# A nanobody at the mixed surface of a peptidase M15A domain

A surface that places greasy side chains beside charged ones poses a chemical problem: a binder must bury the former without stranding the latter. The target here, a peptidase M15A C-terminal domain-containing protein from a prokaryotic dsDNA virus, presents such a site, built from a short helix, aromatic-bearing strands and polar loops. All structures are computed, and each outcome reflects a predicted interface, with no affinity ever measured.

Target sequence: MTVQYKHFLLSEFDSPDLPGSGAKYMNRDFLNMLDLAADICKLQFIIVEGYRTKKQNYRLSGASNNSHLVGRAVVLECKNANKRYKMIAALLESGFTRIGIGRDQKTIYCDNDNLKPDMIWLY

Starting nanobody: QVQLVESGGGLVQPGGSLRLSCAASRSLDYLYATGWYRQAPGKERESVASHPPFEPINYADSVKGRFTISRDNAKNTVYLQMNSLKPEDTAVYYCTTLRLKSTDQSWGQGTQVTVSS

Computed backbone of the complex, before any changes:
């Protein structure tokens, strides 16, 4: 079966230690929401990080409950203030309620992890 | 693979301070996790301080409030500031890096820290 998204290749979400993991483990509702957001803002999203295996998470010293482990999170490149506004507006319109903004002004994080509270924060 | 060289270790009295440096062979952009581990004689290597990308810094409980990890991207250097040193901090200290989207973790050769009267 072929799953197609308008704005993404599933391999862009792979954990580096597991080729094909983006296709296997990224949550489909998450991907549909992200694809819609990219379509709304008419910007190409550059995927910095998608799915993360437990092994890779341990190597990175990442939190044990992070939403990358369940395929419900992404880090996107975002180095321009105007693009940041457009991306955040589109993410909210497509249904995301959890958005992180990098203090280094280079990335945006979002997830659709329904077990966690709605928030926008700086990281 | 990034090559890492630690420096700044030595002999220090209890209560003293040391600053360890870890020079990297290439630029450490914002995608690098960085960290410090230590190994005392006869013990397992343990994490001391770590800073994953996009996540808070973690410290071992035994060093919280005394040690601070930091980095200077212009100098491609990671630091560990060690204050209020105790004899139990005696160990070889290693720095490590891993770039996001890589499995190729890099380690330094280590620098000896000895805290003794």
């Amino acid at each position: 079966m072929t799953v197609q998204y308008k704005h993404f290749l599933l391999s862009e979400f792979d954990s580096p230690d597991l080729p094909g993991s983006g296709a296997k483990y990224m949550n489909r509702d998450f991907l549909n929401m992200l694809d819609l957001a990219a379509d709304i803002c008419k910007l190409q999203f550059i995927i910095v990080e998608g799915y993360r295996t437990k092994k890779q998470n341990y190597r990175l010293s990442g939190a044990s409950n992070n939403s990358h482990l369940v395929g419900r999170a992404v880090v996107l490149e975002c180095k321009n203030a105007n693009k940041r506004y457009k991306m955040i507006a589109a993410l909210l319109e497509s249904g995301f309620t959890r958005i992180g903004i990098g203090r280094d002004q280079k990335t945006i994080y979002c997830d659709n992890d329904n077990l966690k509270p709605d928030m926008i924060w700086l990281y | 693979q990034v090559q890492l060289v630690e420096s700044g270790g030595g002999l220090v009295q209890p209560g003293g301070s040391l600053r360890l440096s870890c020079a990297a062979s290439r630029s450490l952009d914002y995608l690098y996790a960085t960290g410090w581990y230590r190994q005392a004689p006869g013990k397992e290597r343990e994490s001391v301080a770590s800073h994953p990308p996009f996540e808070p810094i973690n410290y071992a409980d035994s060093v919280k409030g005394r040690f601070t990890i930091s980095r200077d991207n212009a100098k491609n250097t990671v630091y560990l500031q060690m204050n209020s040193l105790k004899p139990e901090d005696t160990a070889v200290y290693y720095c490590t890096t891993l770039r996001l989207k890589s499995t190729d973790q890099s380690w330094g050769q280590g620098t000896q820290v000895t805290v003794s009267s």

Residues are numbered sequentially along each chain, without an antibody numbering scheme. Each trial modifies the best design so far, called the template, and is compared with it. Substitutions are always in the binder.

## CDR3 and CDR1 at the helix and strands

Trial 1 introduces p.Leu98Val in CDR3, and the design ranks higher. Valine rests against target Arg59 and Leu60, just as leucine does. The partners do not explain the gain, although a shorter side chain may fit more easily against the helix. Val98 enters the template.

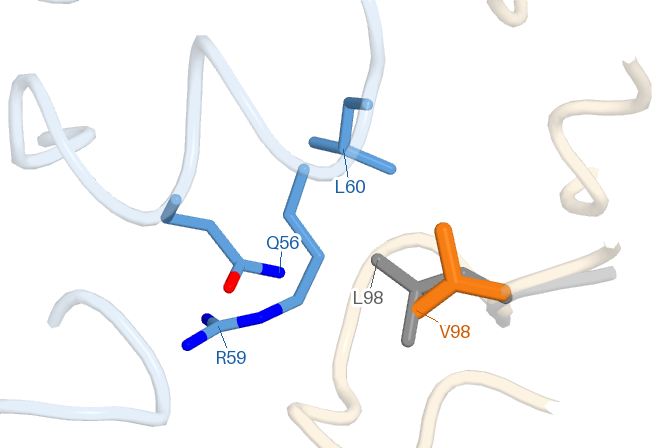
The p.Leu98Val substitution beside target Gln56, Arg59 and Leu60, with the old side chain gray, the new one orange and target residues blue. Dashes in these pictures mark polar contacts in a single prediction; the text goes by what most predictions agree on, which may be fewer bonds.

In trial 2, p.Tyr30Val in CDR1 scores below the template. Tyrosine lies against target Lys106 and Thr107, whereas valine reaches only Asp104. In this setting the smaller residue appears to surrender more packing than it recovers, and Tyr30 stays.

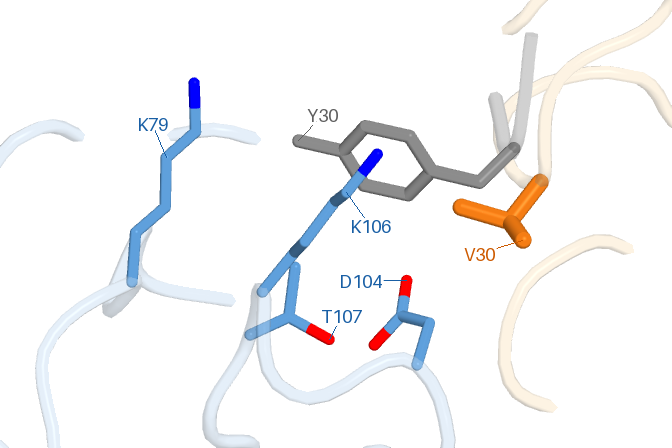
The p.Tyr30Val substitution with target Lys79, Asp104, Lys106 and Thr107.

The CDR3 substitution p.Gln105Glu, in trial 3, underperforms in silico. Both side chains touch target Arg59, but the glutamate forms no salt bridge with it. The new charge may lack compensation, and the template keeps glutamine.

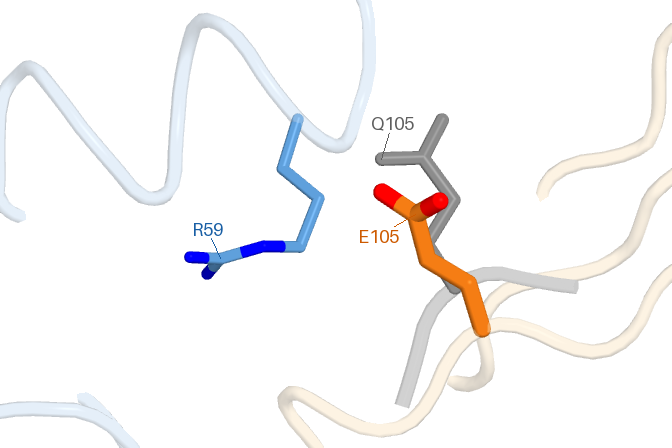
The p.Gln105Glu substitution beside target Arg59.

With p.Ala33Gly in CDR1, trial 4 ranks far lower. The alanine methyl group meets target Leu60, while the glycine variant yields no reliably predicted binding arrangement. Losing that nonpolar contact, loosening the backbone, or both could be responsible. Ala33 is retained.

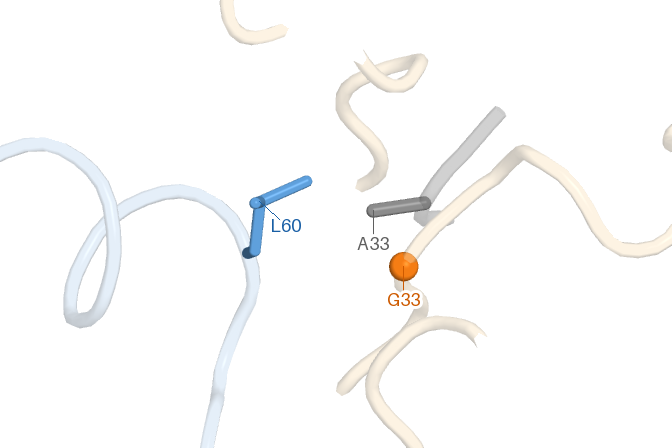
The p.Ala33Gly substitution beside target Leu60.

## CDR2 and the edge of the helix

Trial 5 makes p.Ser50Lys in CDR2 and ranks about level with the template. Serine only grazes target Ser61, and the longer lysine lies more fully against it. Its charge finds no partner, which may be why the added contact brings no benefit. Serine remains.

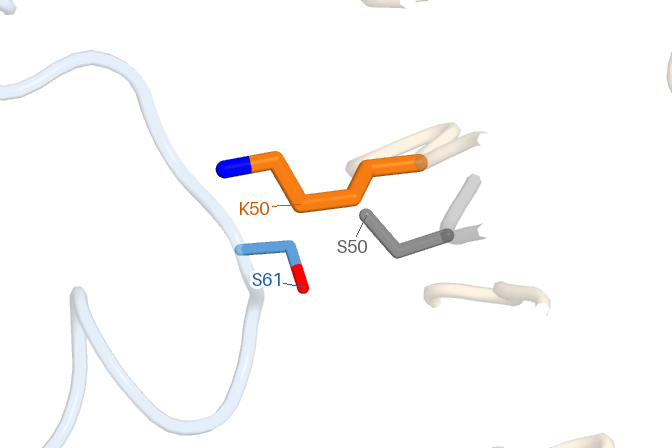
The p.Ser50Lys substitution beside target Ser61.

## The contacts of CDR3 and CDR1

In trial 6, p.Leu100Val in CDR3 outperforms the template in silico. Leucine contacts target Val48, Glu49 and Leu60, and its backbone hydrogen-bonds to Gln56. Valine keeps only Glu49, and binder Phe54 also loses target Thr107. These losses cannot account for the gain, though a compact, β-branched residue might suit the loop's shape. Val100 is carried forward.

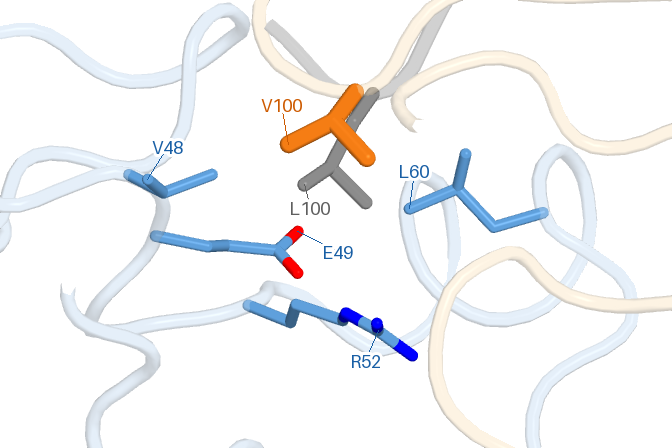
The p.Leu100Val substitution with target Val48, Glu49, Arg52 and Leu60.

Trial 7, p.Ser102Tyr in CDR3, ranks lower and is discarded. The backbone hydrogen bond to target Gln56 persists with either residue, and the aromatic ring adds no contact. Nothing in the contacts identifies the cost.

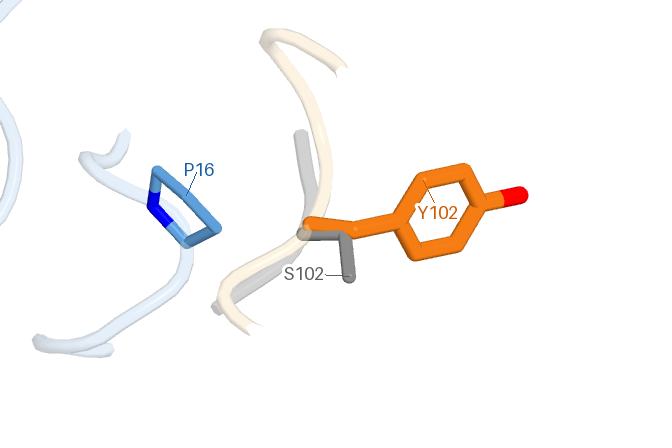
The p.Ser102Tyr substitution near target Pro16.

The CDR1 substitution p.Leu28Ile leaves the ranking essentially unchanged in trial 8. Neither isomer touches the target consistently, so moving the branch point probably matters little to the interface. Leu28 stays.

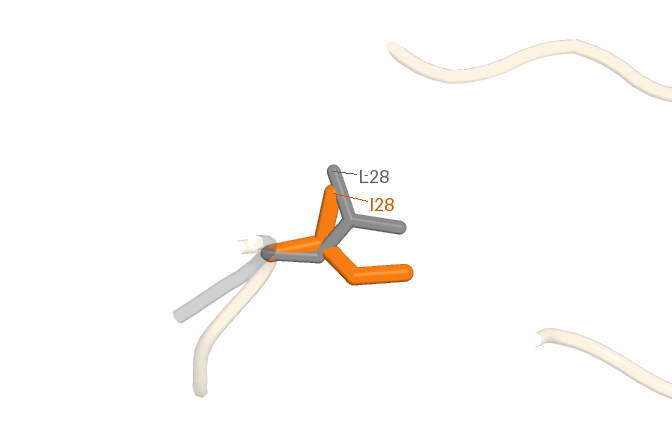
The p.Leu28Ile substitution, with no target residue near enough to be drawn.

In trial 9, p.Ser102Gly scores below the template. The backbone again keeps its hydrogen bond to target Gln56. Since both a larger and a smaller residue fare worse, serine may help shape this part of CDR3, sparing it both bulk and excess flexibility. It is kept.

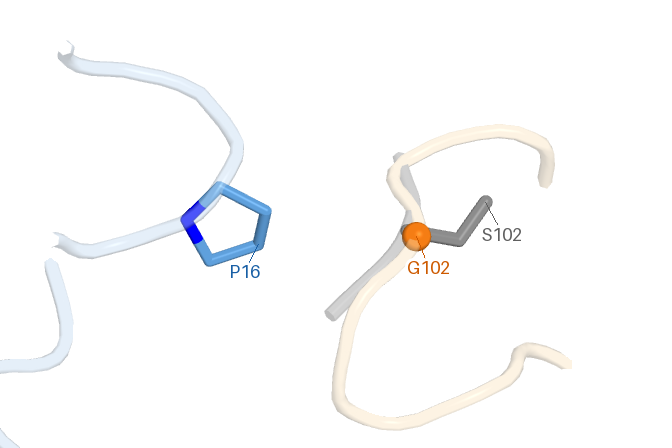
The p.Ser102Gly substitution near target Pro16.

## The aromatic strands

Trial 10 combines p.Tyr30Val in CDR1, p.Phe54Val in CDR2 and p.Lys101Gly in CDR3, and ranks higher. Phe54 contacts target Val48, Val75 and Tyr123, whereas Val54 sits against Tyr109, Trp121 and Tyr123 and forms a backbone hydrogen bond to Trp121. The smaller residue may let CDR2 approach these aromatic strands more closely.

At binder position 30, contacts shift from target Lys106 and Thr107 to Asp104 and Tyr123. Lys101 hydrogen-bonds to the backbone of target Asp14, while its replacement, Gly101, merely brushes Pro16. Binder Val100 also regains target Leu60. This trial cannot apportion credit among the three substitutions, and all enter the template.

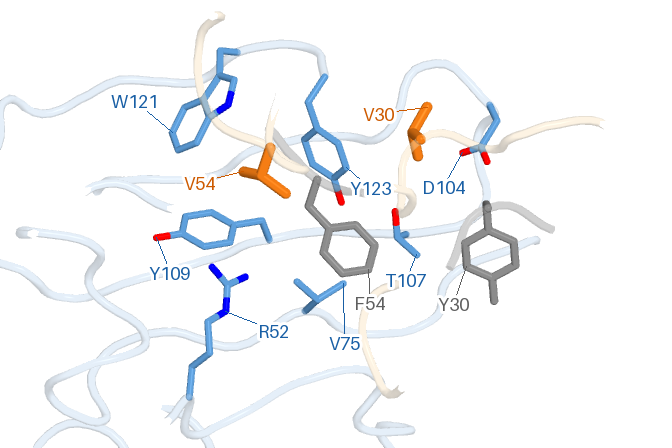
The p.Phe54Val and p.Tyr30Val substitutions with target Arg52, Val75, Asp104, Thr107, Tyr109, Trp121 and Tyr123.

## The arginines and the polar loops

With p.Pro52Gln in CDR2, trial 11 ranks far lower. Proline contacts target Ser61, and glutamine adds Gly62, but its neighbours lose their hold. Binder Pro53 leaves target Leu60, and binder Glu55 loses both its salt bridge to target Arg52 and its packing against Gly62. The proline ring, which restricts the backbone, probably positions these residues. Pro52 stays.

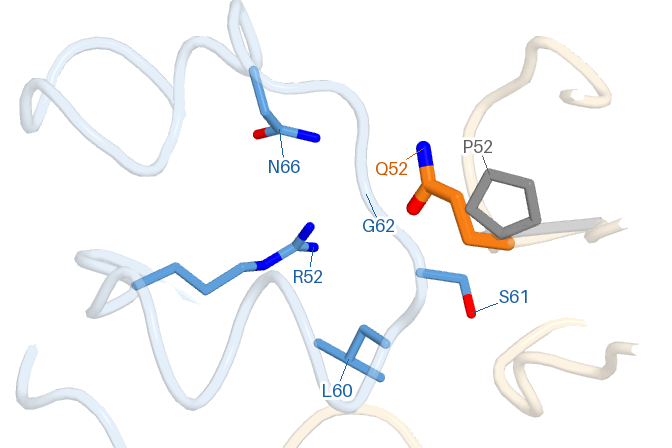
The p.Pro52Gln substitution with target Arg52, Leu60, Ser61, Gly62 and Asn66.

Trial 12 places p.Thr103Glu in CDR3 and scores on a par with the template. Threonine touches target Pro16, Asp17 and Arg59. Glutamate gives up Pro16, keeps the other two and forms a salt bridge with Arg59. The ion pair may simply offset the lost packing and the nearness of acidic Asp17. Threonine remains.

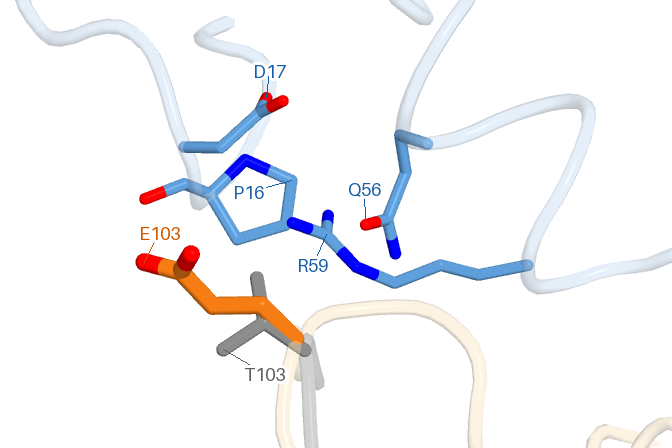
The p.Thr103Glu substitution with target Pro16, Asp17, Gln56 and Arg59.

The CDR1 reversion p.Val30Tyr underperforms in silico in trial 13. Tyrosine retains valine's contacts with target Asp104 and Tyr123 and adds Arg103, yet Val30 is preferred and kept. Trial 2 shows the opposite preference, so this position depends on context. Plausibly, tyrosine helps when it can reach target Lys106 and Thr107, which it no longer does after the substitutions made since.

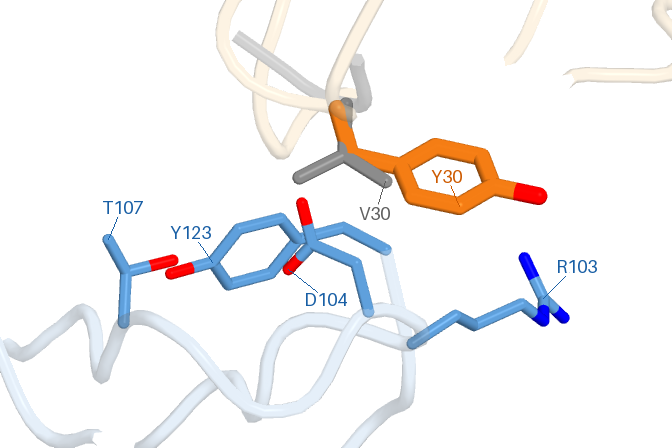
The p.Val30Tyr substitution with target Arg103, Asp104, Thr107 and Tyr123.

In trial 14, p.Gln105Gly in CDR3 ranks lower. Glutamine now only skims target Arg59, and glycine makes no persistent contact. So faint an interaction is a weak explanation. Because glutamate also fares worse, the neutral amide may serve the loop itself, and Gln105 stays.

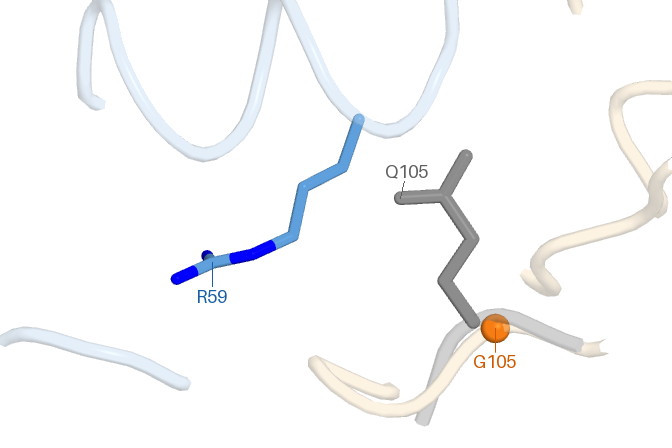
The p.Gln105Gly substitution beside target Arg59.

## CDR2 and CDR3 around the helix

Trial 15 joins p.Pro52Asp and p.Pro53Tyr in CDR2 with p.Thr103Ile in CDR3, and scores far below the template. Binder Asp52 trades proline's contact with target Ser61 for a salt bridge to Arg52. Tyr53 abandons target Leu60, hydrogen-bonds to Glu49 and His68, and lies against Val75 and Tyr123. Ile103 keeps threonine's three partners.

Elsewhere, binder Tyr37 gains packing against target Tyr58 and a hydrogen bond to its backbone, but binder Asp29 approaches the like-charged target Asp104. Binder Glu55 loses target Arg52, Gly62 and Ala63. Removing both prolines may rearrange CDR2, although no single substitution can be blamed. None is kept.

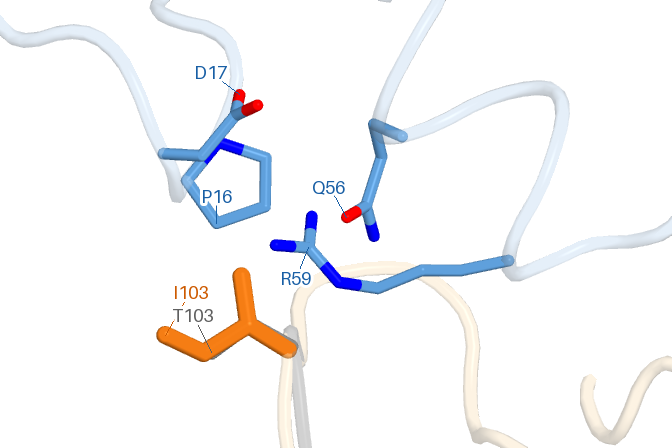
The p.Thr103Ile substitution with target Pro16, Asp17, Gln56 and Arg59.

Trial 16, combining p.Pro52Arg in CDR2 with p.Val100Ile and p.Gly101Asp in CDR3, ranks far lower. The new arginine keeps proline's contact with target Ser61 and hydrogen-bonds to its backbone. Val100 by now touches target Val48, Glu49 and Leu60, to which isoleucine adds Val75 and a backbone hydrogen bond to Gln56. Asp101 grazes target Pro16, as glycine does, and also Val48.

Meanwhile, binder Val54 loses its packing against target Trp121, and binder Glu55 loses its salt bridge. That bridge breaks in every variant lacking Pro52, which suggests a shared cause without isolating it here. The template stands.

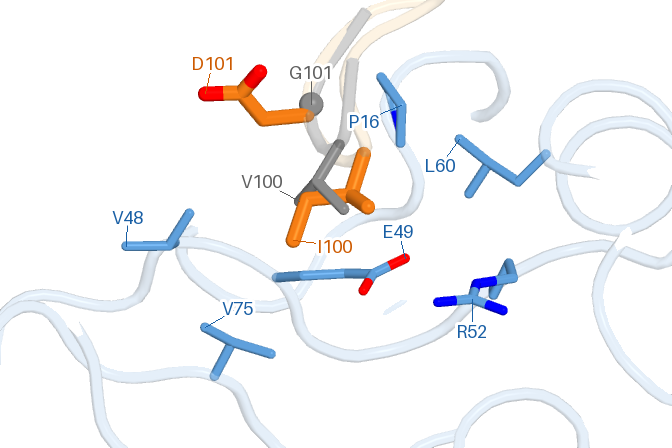
The p.Val100Ile and p.Gly101Asp substitutions with target Pro16, Val48, Glu49, Arg52, Leu60 and Val75.

In trial 17, p.Val98Ala in CDR3 ranks about the same as the template. Alanine keeps valine's contact with target Arg59 but loses Leu60, while binder Thr103 gains a backbone hydrogen bond to Arg59. These changes may balance, consistent with a position that needs little bulk. Val98 is retained.

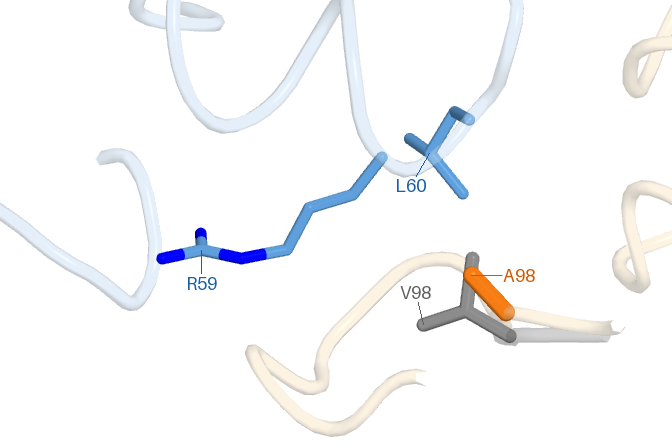
The p.Val98Ala substitution beside target Arg59 and Leu60.

## The assembled interface

The best design is the template established in trial 10, carrying p.Tyr30Val, p.Phe54Val, p.Leu98Val, p.Leu100Val and p.Lys101Gly. It ranks far higher than the starting nanobody, and its interface is predicted with confidence.

Final nanobody: QVQLVESGGGLVQPGGSLRLSCAASRSLDVLYATGWYRQAPGKERESVASHPPVEPINYADSVKGRFTISRDNAKNTVYLQMNSLKPEDTAVYYCTTVRVGSTDQSWGQGTQVTVSS

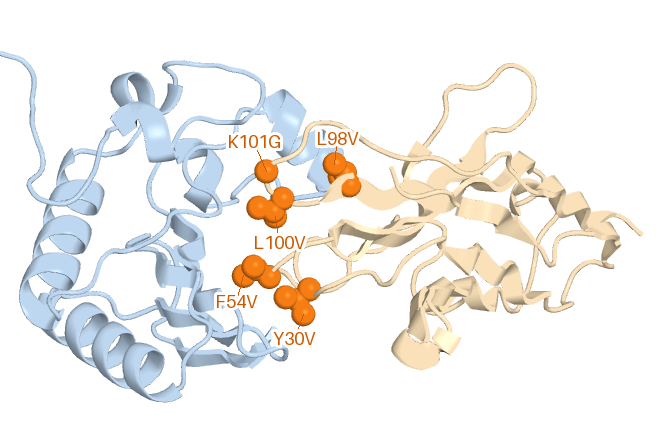
The whole final complex, with the target pale blue, the binder pale orange and side chains that differ from the start as orange spheres.

## What the target asks of a binder

The predictions favor compact nonpolar residues around the target helix. Binder Ala33, Pro53, Val98 and Val100 surround target Leu60. Valine outranks leucine at both 98 and 100, and alanine is tolerated at 98. On the strands, binder Val54 meets target Tyr109, Trp121 and Tyr123, with Val30 and Leu31 alongside. Val54 and Gly101 are supported only as part of a combination, and valine is favored at 30 only in their company.

The favored polar contacts are few and specific. Binder Glu55, apparently positioned by Pro52, pairs with target Arg52 and hydrogen-bonds to Asn66 and the backbone of Ala63. Binder Ser102 meets target Gln56 through its backbone, and position 103 accepts threonine or glutamate beside target Arg59.

The predictions argue against replacing binder Pro52, placing glycine at 33, 102 or 105, or introducing tyrosine at 102 or glutamate at 105. Extra contacts alone do not reliably raise the rank. The favored binder fits small side chains against the helix and aromatic strands while keeping the CDR2 salt bridge intact.